A tryptophan on a loop of the target, met by neighbouring residues of the binder's CDR3, was the landmark of this site. The target was a DUF3293 domain-containing protein from Vibrio, and the binder was a 122-residue nanobody.

Target sequence: MAIDSDLWQAYCDPYFRFERQLMCSQFAIITAWNPKSIWLSKSDNDRNNQHLAQEVSHTCWCGVQVGNKDFTWFEESFAVQISQHEALELGRKYQQNAIYYVEGERLFLLSCLEEQSKVALGNWRSRCR

Starting nanobody: QVQLQESGGGLVQPGGSLRLSCSASGSVDGINIMGWYRQALGKQRELVANISYSGSAKYIDSVKGRFTISRDNAKNMVYLQMNSLKPEDTAVYFCNAQRLLKFQPDETKQYWGQGTQVTVSS

Structure prediction before any mutation:
Amino acid sequence: MAIDSDLWQAYCDPYFRFERQLMCSQFAIITAWNPKSIWLSKSDNDRNNQHLAQEVSHTCWCGVQVGNKDFTWFEESFAVQISQHEALELGRKYQQNAIYYVEGERLFLLSCLEEQSKVALGNWRSRCR
Amino acid sequence: QVQLQESGGGLVQPGGSLRLSCSASGSVDGINIMGWYRQALGKQRELVANISYSGSAKYIDSVKGRFTISRDNAKNMVYLQMNSLKPEDTAVYFCNAQRLLKFQPDETKQYWGQGTQVTVSS
């Protein structure tokens, strides 16, 4: 079972706006917004994110918006200092098709589906705004 | 890819009823809107009704009160109940699905069925 190719291609061009600077070299970027790529109301999406925030509450985390280049569309997300394995488990729990993971300077897109696709997206700092 | 298959069309007398069904298969994640369009001979395809994932429905004026769209998300099905049919409802009816893409708010990908004929005549 694989992510639809149009959705996957869209996920390959993210931009980030962090609420503060993280001082760690490895972290996940995860959201609970828009499960299964179904666009929900802001209130439903925010309720989903409240649950995710509680689950990561004893980690090092901060808010981050993940969106297109001009942020005409975005999702409220969390940058969380957890392992890749834990991040994939959270992504699956909140019915996300994919998550982002940062290792040093490198950004990766990871599928939460059973095919477990992974693609490198280059330097993550070049996508920050 | 999404494949759409319609059923339920046919020949009916004025005032009669038909129920159209459409099944969606393939990669259905991101299919936010499903609906029905129709195309009469010599005319452009027009929207009849659509329905969001949450069940919010919209109809063109000429079918309000006579047609009801519904959706079963667990089965990836959309239905059009057509009552009080009139000769002007005669057309090929097409199932439509719209995938909303993240990051591209002004673009949707649309998928179409092959169509099912509805003929209303005495």

That tryptophan, W73, lay beside a target helix bearing D6, L7, A10 and Y11, which CDR3 also touched. Another target loop, K36 to W39, mainly faced CDR1. All structures and binding changes described here were computed, and none was measured. Each step made one mutation in the parent sequence, the best design up to that point.

## Step 1: N32E

Binder N32, in CDR1, hydrogen-bonded to the backbone of target S37 and W39 and rested against I38. What N32E did to predicted binding was reduce it sharply. The variant could not be placed reliably on the target and was dropped. Glutamate cannot donate hydrogen bonds as an amide does, which probably mattered against this exposed backbone.

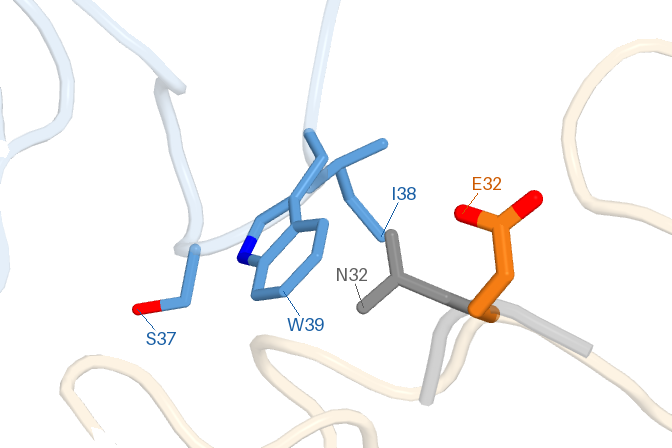
N32E beside target S37, I38 and W39, with the old side chain in gray, the new one in orange and target residues in blue. These views use one predicted model apiece and draw its polar contacts as dashes; the text goes by what most predictions agree on, which may be fewer bonds.

## Step 2: G30V

G30V put a branched side chain on a CDR1 glycine whose backbone hydrogen-bonded to that of target K36. The parent sequence was predicted to remain by far the better binder. No dependable complex emerged, perhaps because the loop needed glycine's small size or conformational freedom.

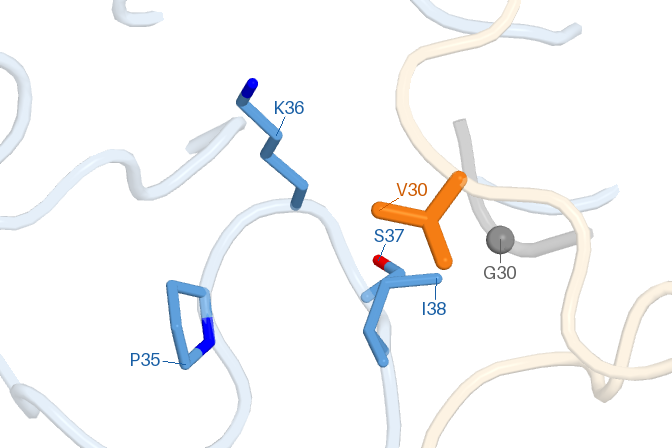
G30V laid onto the parent's pose, with target P35, K36, S37 and I38.

## Step 3: N32R

N32R replaced the amide facing the target's S37 to W39 backbone with a long cation. The modelled association seemed to deteriorate severely, leaving no well-defined binding mode, and asparagine stayed. Arginine can donate hydrogen bonds, so length and geometry likely counted here too.

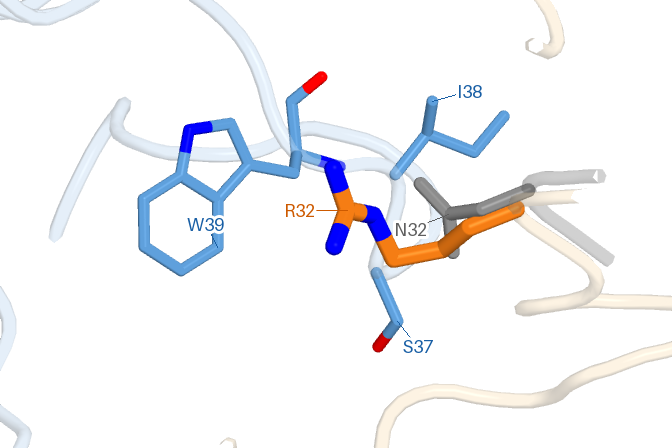
N32R with target S37, I38 and W39.

## Step 4: R99K

Binder R99, in CDR3, lay against target D4 and L7 and formed a salt bridge with D4. Predicted affinity after R99K stood far below that of the parent sequence, which was retained. The variant's placement was uncertain. Since the charge was conserved, the reach and flat shape of the guanidinium group may have been what mattered.

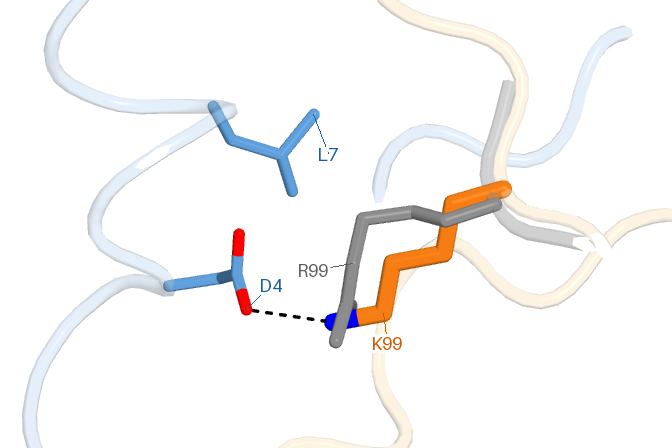
R99K with target D4 and L7.

## Step 5: N32M

N32M offered an uncharged, flexible side chain where asparagine had bonded to target S37 and W39. It was a setback for predicted binding and was not kept. Methionine leaned on target I38 and W39, but the hydrogen bonds were gone, and nonpolar contact apparently repaid only part of the loss.

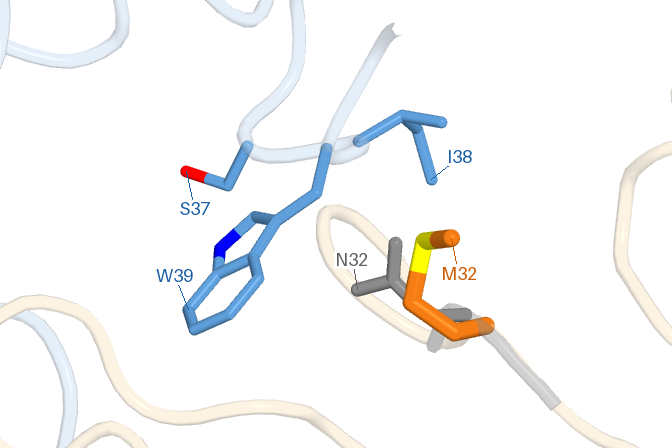
N32M with target S37, I38 and W39.

## Step 6: L101Y

Binder L101, in CDR3, touched D6 on the target helix. With L101Y, binding was expected to decrease, so leucine remained. The model gave no trustworthy arrangement from which to read contacts, though a rigid ring may have been awkward beside the helix.

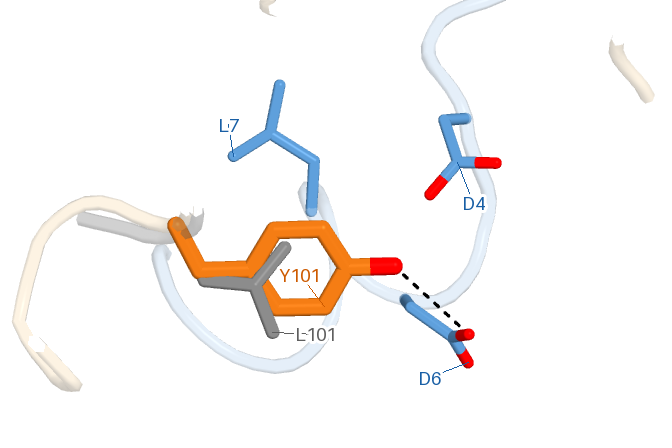
L101Y with target D4, D6 and L7.

## Step 7: Q104K

Binder Q104, in CDR3, had no persistent contact with the target. The predicted effect of Q104K was to improve binding, and the variant became the parent sequence. Lysine reached target A10, plausibly laying its methylene chain against the alanine methyl. Its charge might also have suited this acidic stretch of the target, although it made no salt bridge.

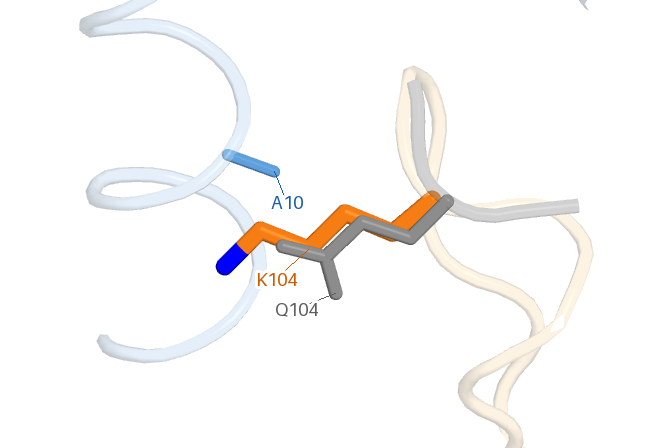
Q104K with target A10.

## Step 8: K102F

Binder K102 sat among target Y11, S37, W73 and E75, pairing its charge with E75. Set against K102F, the parent sequence was much the better binder in the prediction, and it stayed. The variant found no convincing position. A broad, stiff ring may not have fitted where lysine could bend, but there were no reliable contacts to confirm this.

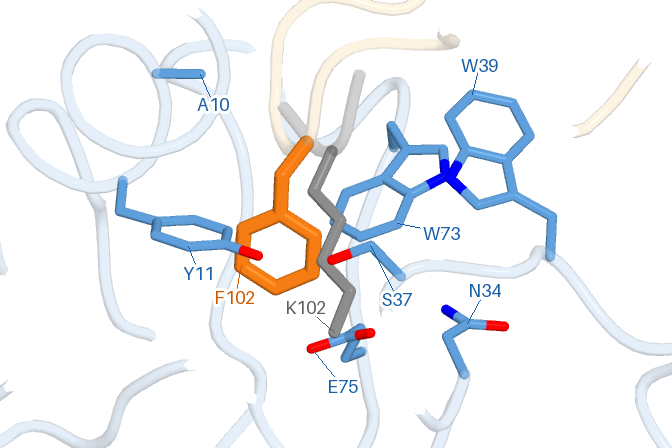
K102F with target residues including Y11, S37, W73 and E75.

## Step 9: F103I

Binder F103 spread over target A10, Y11, P14, V66, G67 and W73, with a backbone hydrogen bond to N68. With F103I, the computed association seemed to hold, and the parent sequence was left unchanged. Isoleucine touched A10, Y11, P14, N68 and W73 but lacked the hydrogen bond. Meanwhile binder K102 reached target N34 and binder P105 reached target W39, possibly offsetting the losses.

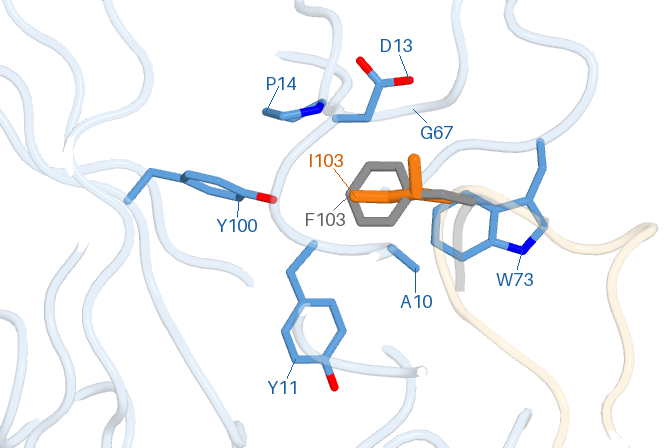
F103I with target residues including A10, Y11, P14 and W73.

## Step 10: L100I

Binder L100, in CDR3, rested on target W39. Modelled affinity after L100I stood about level with that of the parent sequence, and the mutation was not carried forward. Isoleucine met the same tryptophan, suggesting that this hydrophobic contact cared little where the side chain branched.

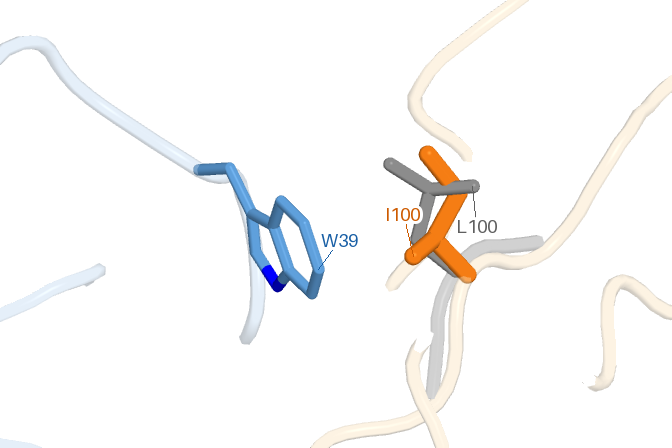
L100I with target W39.

## Step 11: G30L

G30L added leucine where the binder's glycine backbone paired with target K36. This was a major setback for predicted binding and was discarded, with no credible docking to inspect. Leucine branches farther from the backbone than valine, so valine's particular shape was unlikely to have been the whole problem.

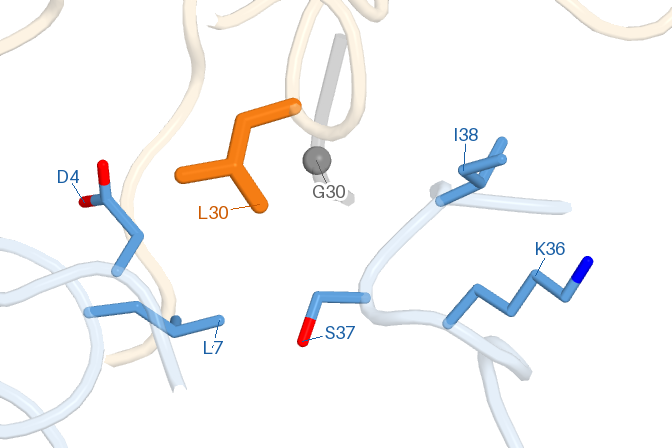
G30L with target D4, L7, K36, S37 and I38.

## Step 12: R99K alongside K104

R99K was made again, now with K104 present, replacing the arginine that engaged target D4 and L7. Binding was expected to fall steeply relative to the parent sequence, and arginine was kept. Lysine preserved the D4 salt bridge but no longer nestled against D4 or L7. Binder L101 also left target D6 and L7, and binder K104 left target A10. A new salt bridge from binder K109 to target D6 did not compensate, suggesting that arginine helped seat CDR3 along the helix.

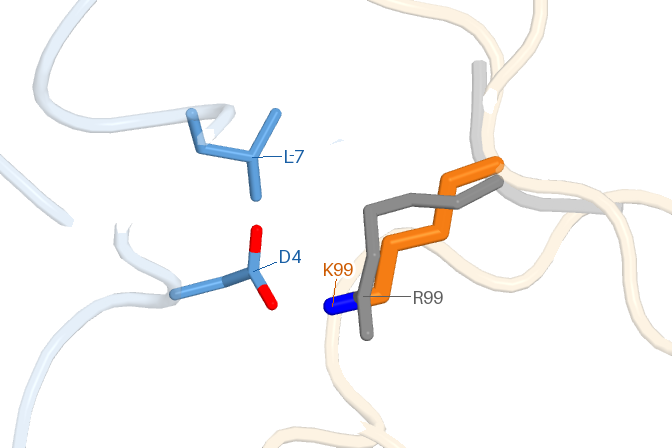
R99K with target D4 and L7.

## Step 13: K102P

K102P removed the lysine that touched target Y11, S37 and W73 and formed the salt bridge with E75. The parent sequence was predicted to be outperformed, and K102P joined Q104K. Proline contacted target L7, A10, Y11 and W73, while binder L101 lost target L7 and binder K104 lost target A10.

The salt bridge thus appeared dispensable. Unlike phenylalanine, proline probably fitted this nonpolar patch without crowding it, and it may also have stiffened CDR3 in a useful shape.

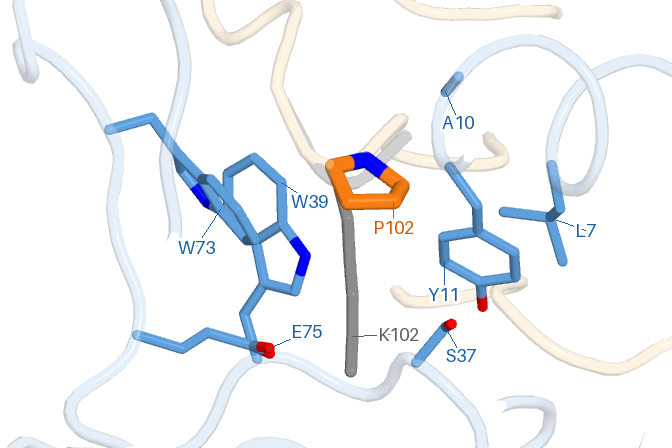
K102P with target residues including L7, A10, Y11, W73 and E75.

## Step 14: P105Y

Binder P105 lay against target W73, and P105Y exchanged its small ring for an aromatic one. The parent sequence remained the far stronger binder in the calculation. Tyrosine made no lasting target contact, and binder K109 traded its packing against target D6 for a salt bridge. Proline often sits well against tryptophan, and either that fit or its backbone restraint may have been missed.

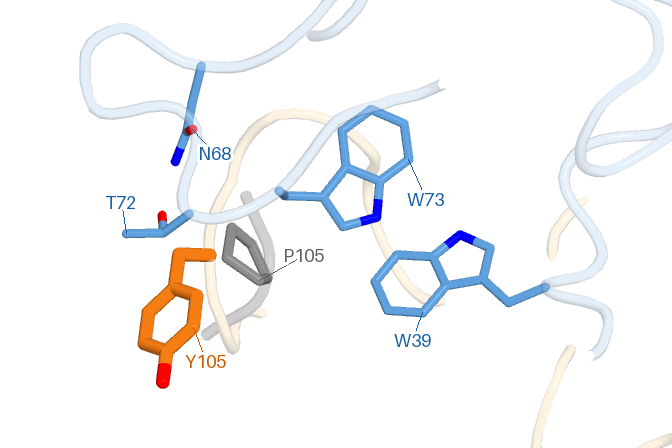
P105Y with target W39, N68, T72 and W73.

## Step 15: F103I alongside P102

F103I returned, this time next to P102. The phenylalanine covered target A10, Y11, P14, V66, G67, N68 and W73, and its backbone still bonded to N68. With the mutation, the predicted association seemed to improve, and the variant became the parent sequence.

Isoleucine touched target Y11, D13, P14, G67, N68 and W73 without that hydrogen bond, while binder L101 regained target L7 and binder K104 regained target A10. The smaller side chain perhaps let the stiffer loop settle against the helix. Only K102P distinguished this background from that of step 9, so the benefit seemed to depend on the neighbouring proline.

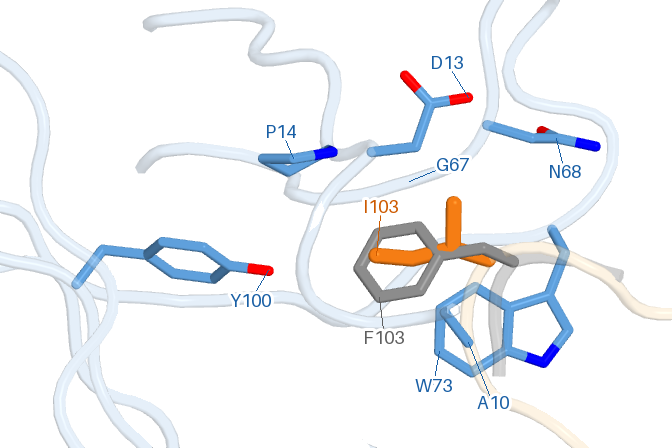
F103I with target residues including D13, P14, G67, N68 and W73.

## Step 16: G30E

G30E placed an acid on the binder glycine that bonded to the backbone of target K36. What it did to computed binding was reduce it greatly, and it was set aside. No secure pose was found, and so no evidence of charge pairing with K36. As with valine and leucine, the likeliest difficulty was carrying a sizeable side chain here at all.

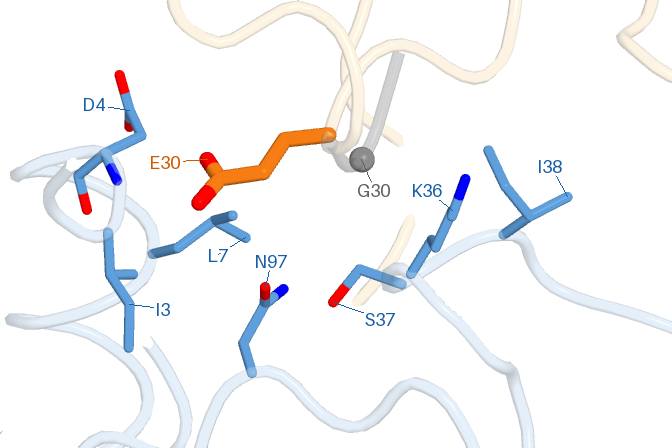
G30E laid onto the parent's pose, with target residues including K36, S37, I38 and N97.

## Step 17: P105A

P105A trimmed the binder proline on target W73 to an alanine. Predicted affinity stood far below that of the parent sequence, so proline stayed. The variant's orientation was unresolved. With both a small and a large replacement faring poorly, proline's own ring and backbone geometry seemed to matter more than size.

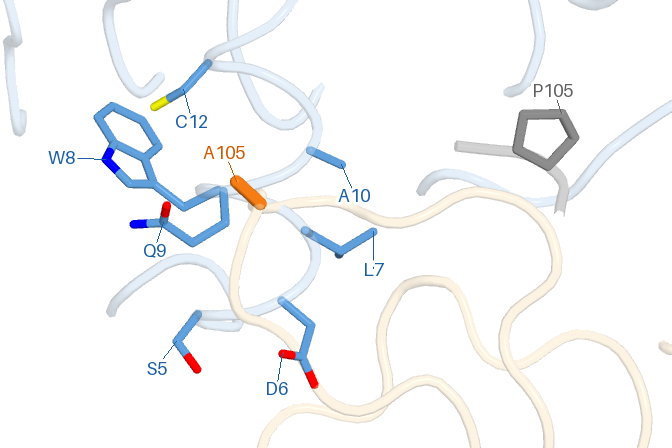
P105A laid onto the parent's pose, with target residues including D6, L7, Q9 and A10.

## The resulting design

The best design carried K102P, F103I and Q104K, all in CDR3. It was predicted to bind far better than the starting nanobody, and its interface was modelled with confidence.

Final nanobody: QVQLQESGGGLVQPGGSLRLSCSASGSVDGINIMGWYRQALGKQRELVANISYSGSAKYIDSVKGRFTISRDNAKNMVYLQMNSLKPEDTAVYFCNAQRLLPIKPDETKQYWGQGTQVTVSS

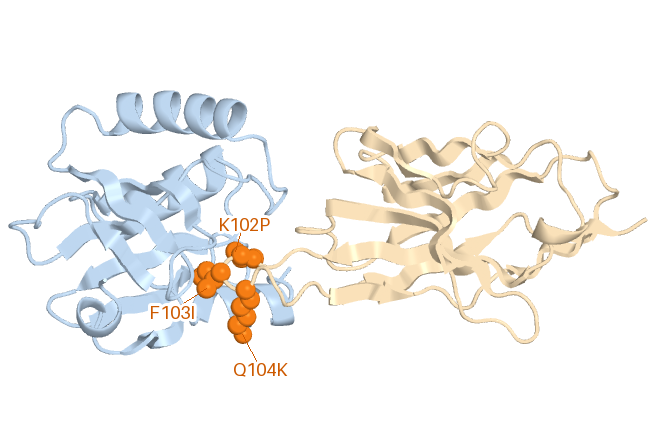
The whole final complex, with the target in pale blue, the binder in pale orange and the side chains changed from the start as orange spheres.

## What this target wanted

Against the target's K36 to W39 loop, the predictions favored backbone recognition, with glycine at binder position 30 and the short amide of asparagine at 32. Larger residues, whether charged or hydrophobic, were best avoided at both. At target D4 and L7 they favored arginine at binder position 99, where lysine's charge was not enough. Leucine or isoleucine at 100 served for target W39, and leucine was preferred to tyrosine at 101.

Around target A10, Y11 and W73, the predictions favored a compact, largely nonpolar stretch of CDR3: proline at 102, isoleucine at 103 once that proline was present, lysine at 104 and the original proline at 105. They disfavored the aromatic replacements tried at 102 and 105, as well as alanine at 105. On this part of the target, close fit and loop shape appeared to count for more than side-chain bulk or the salt bridge to E75.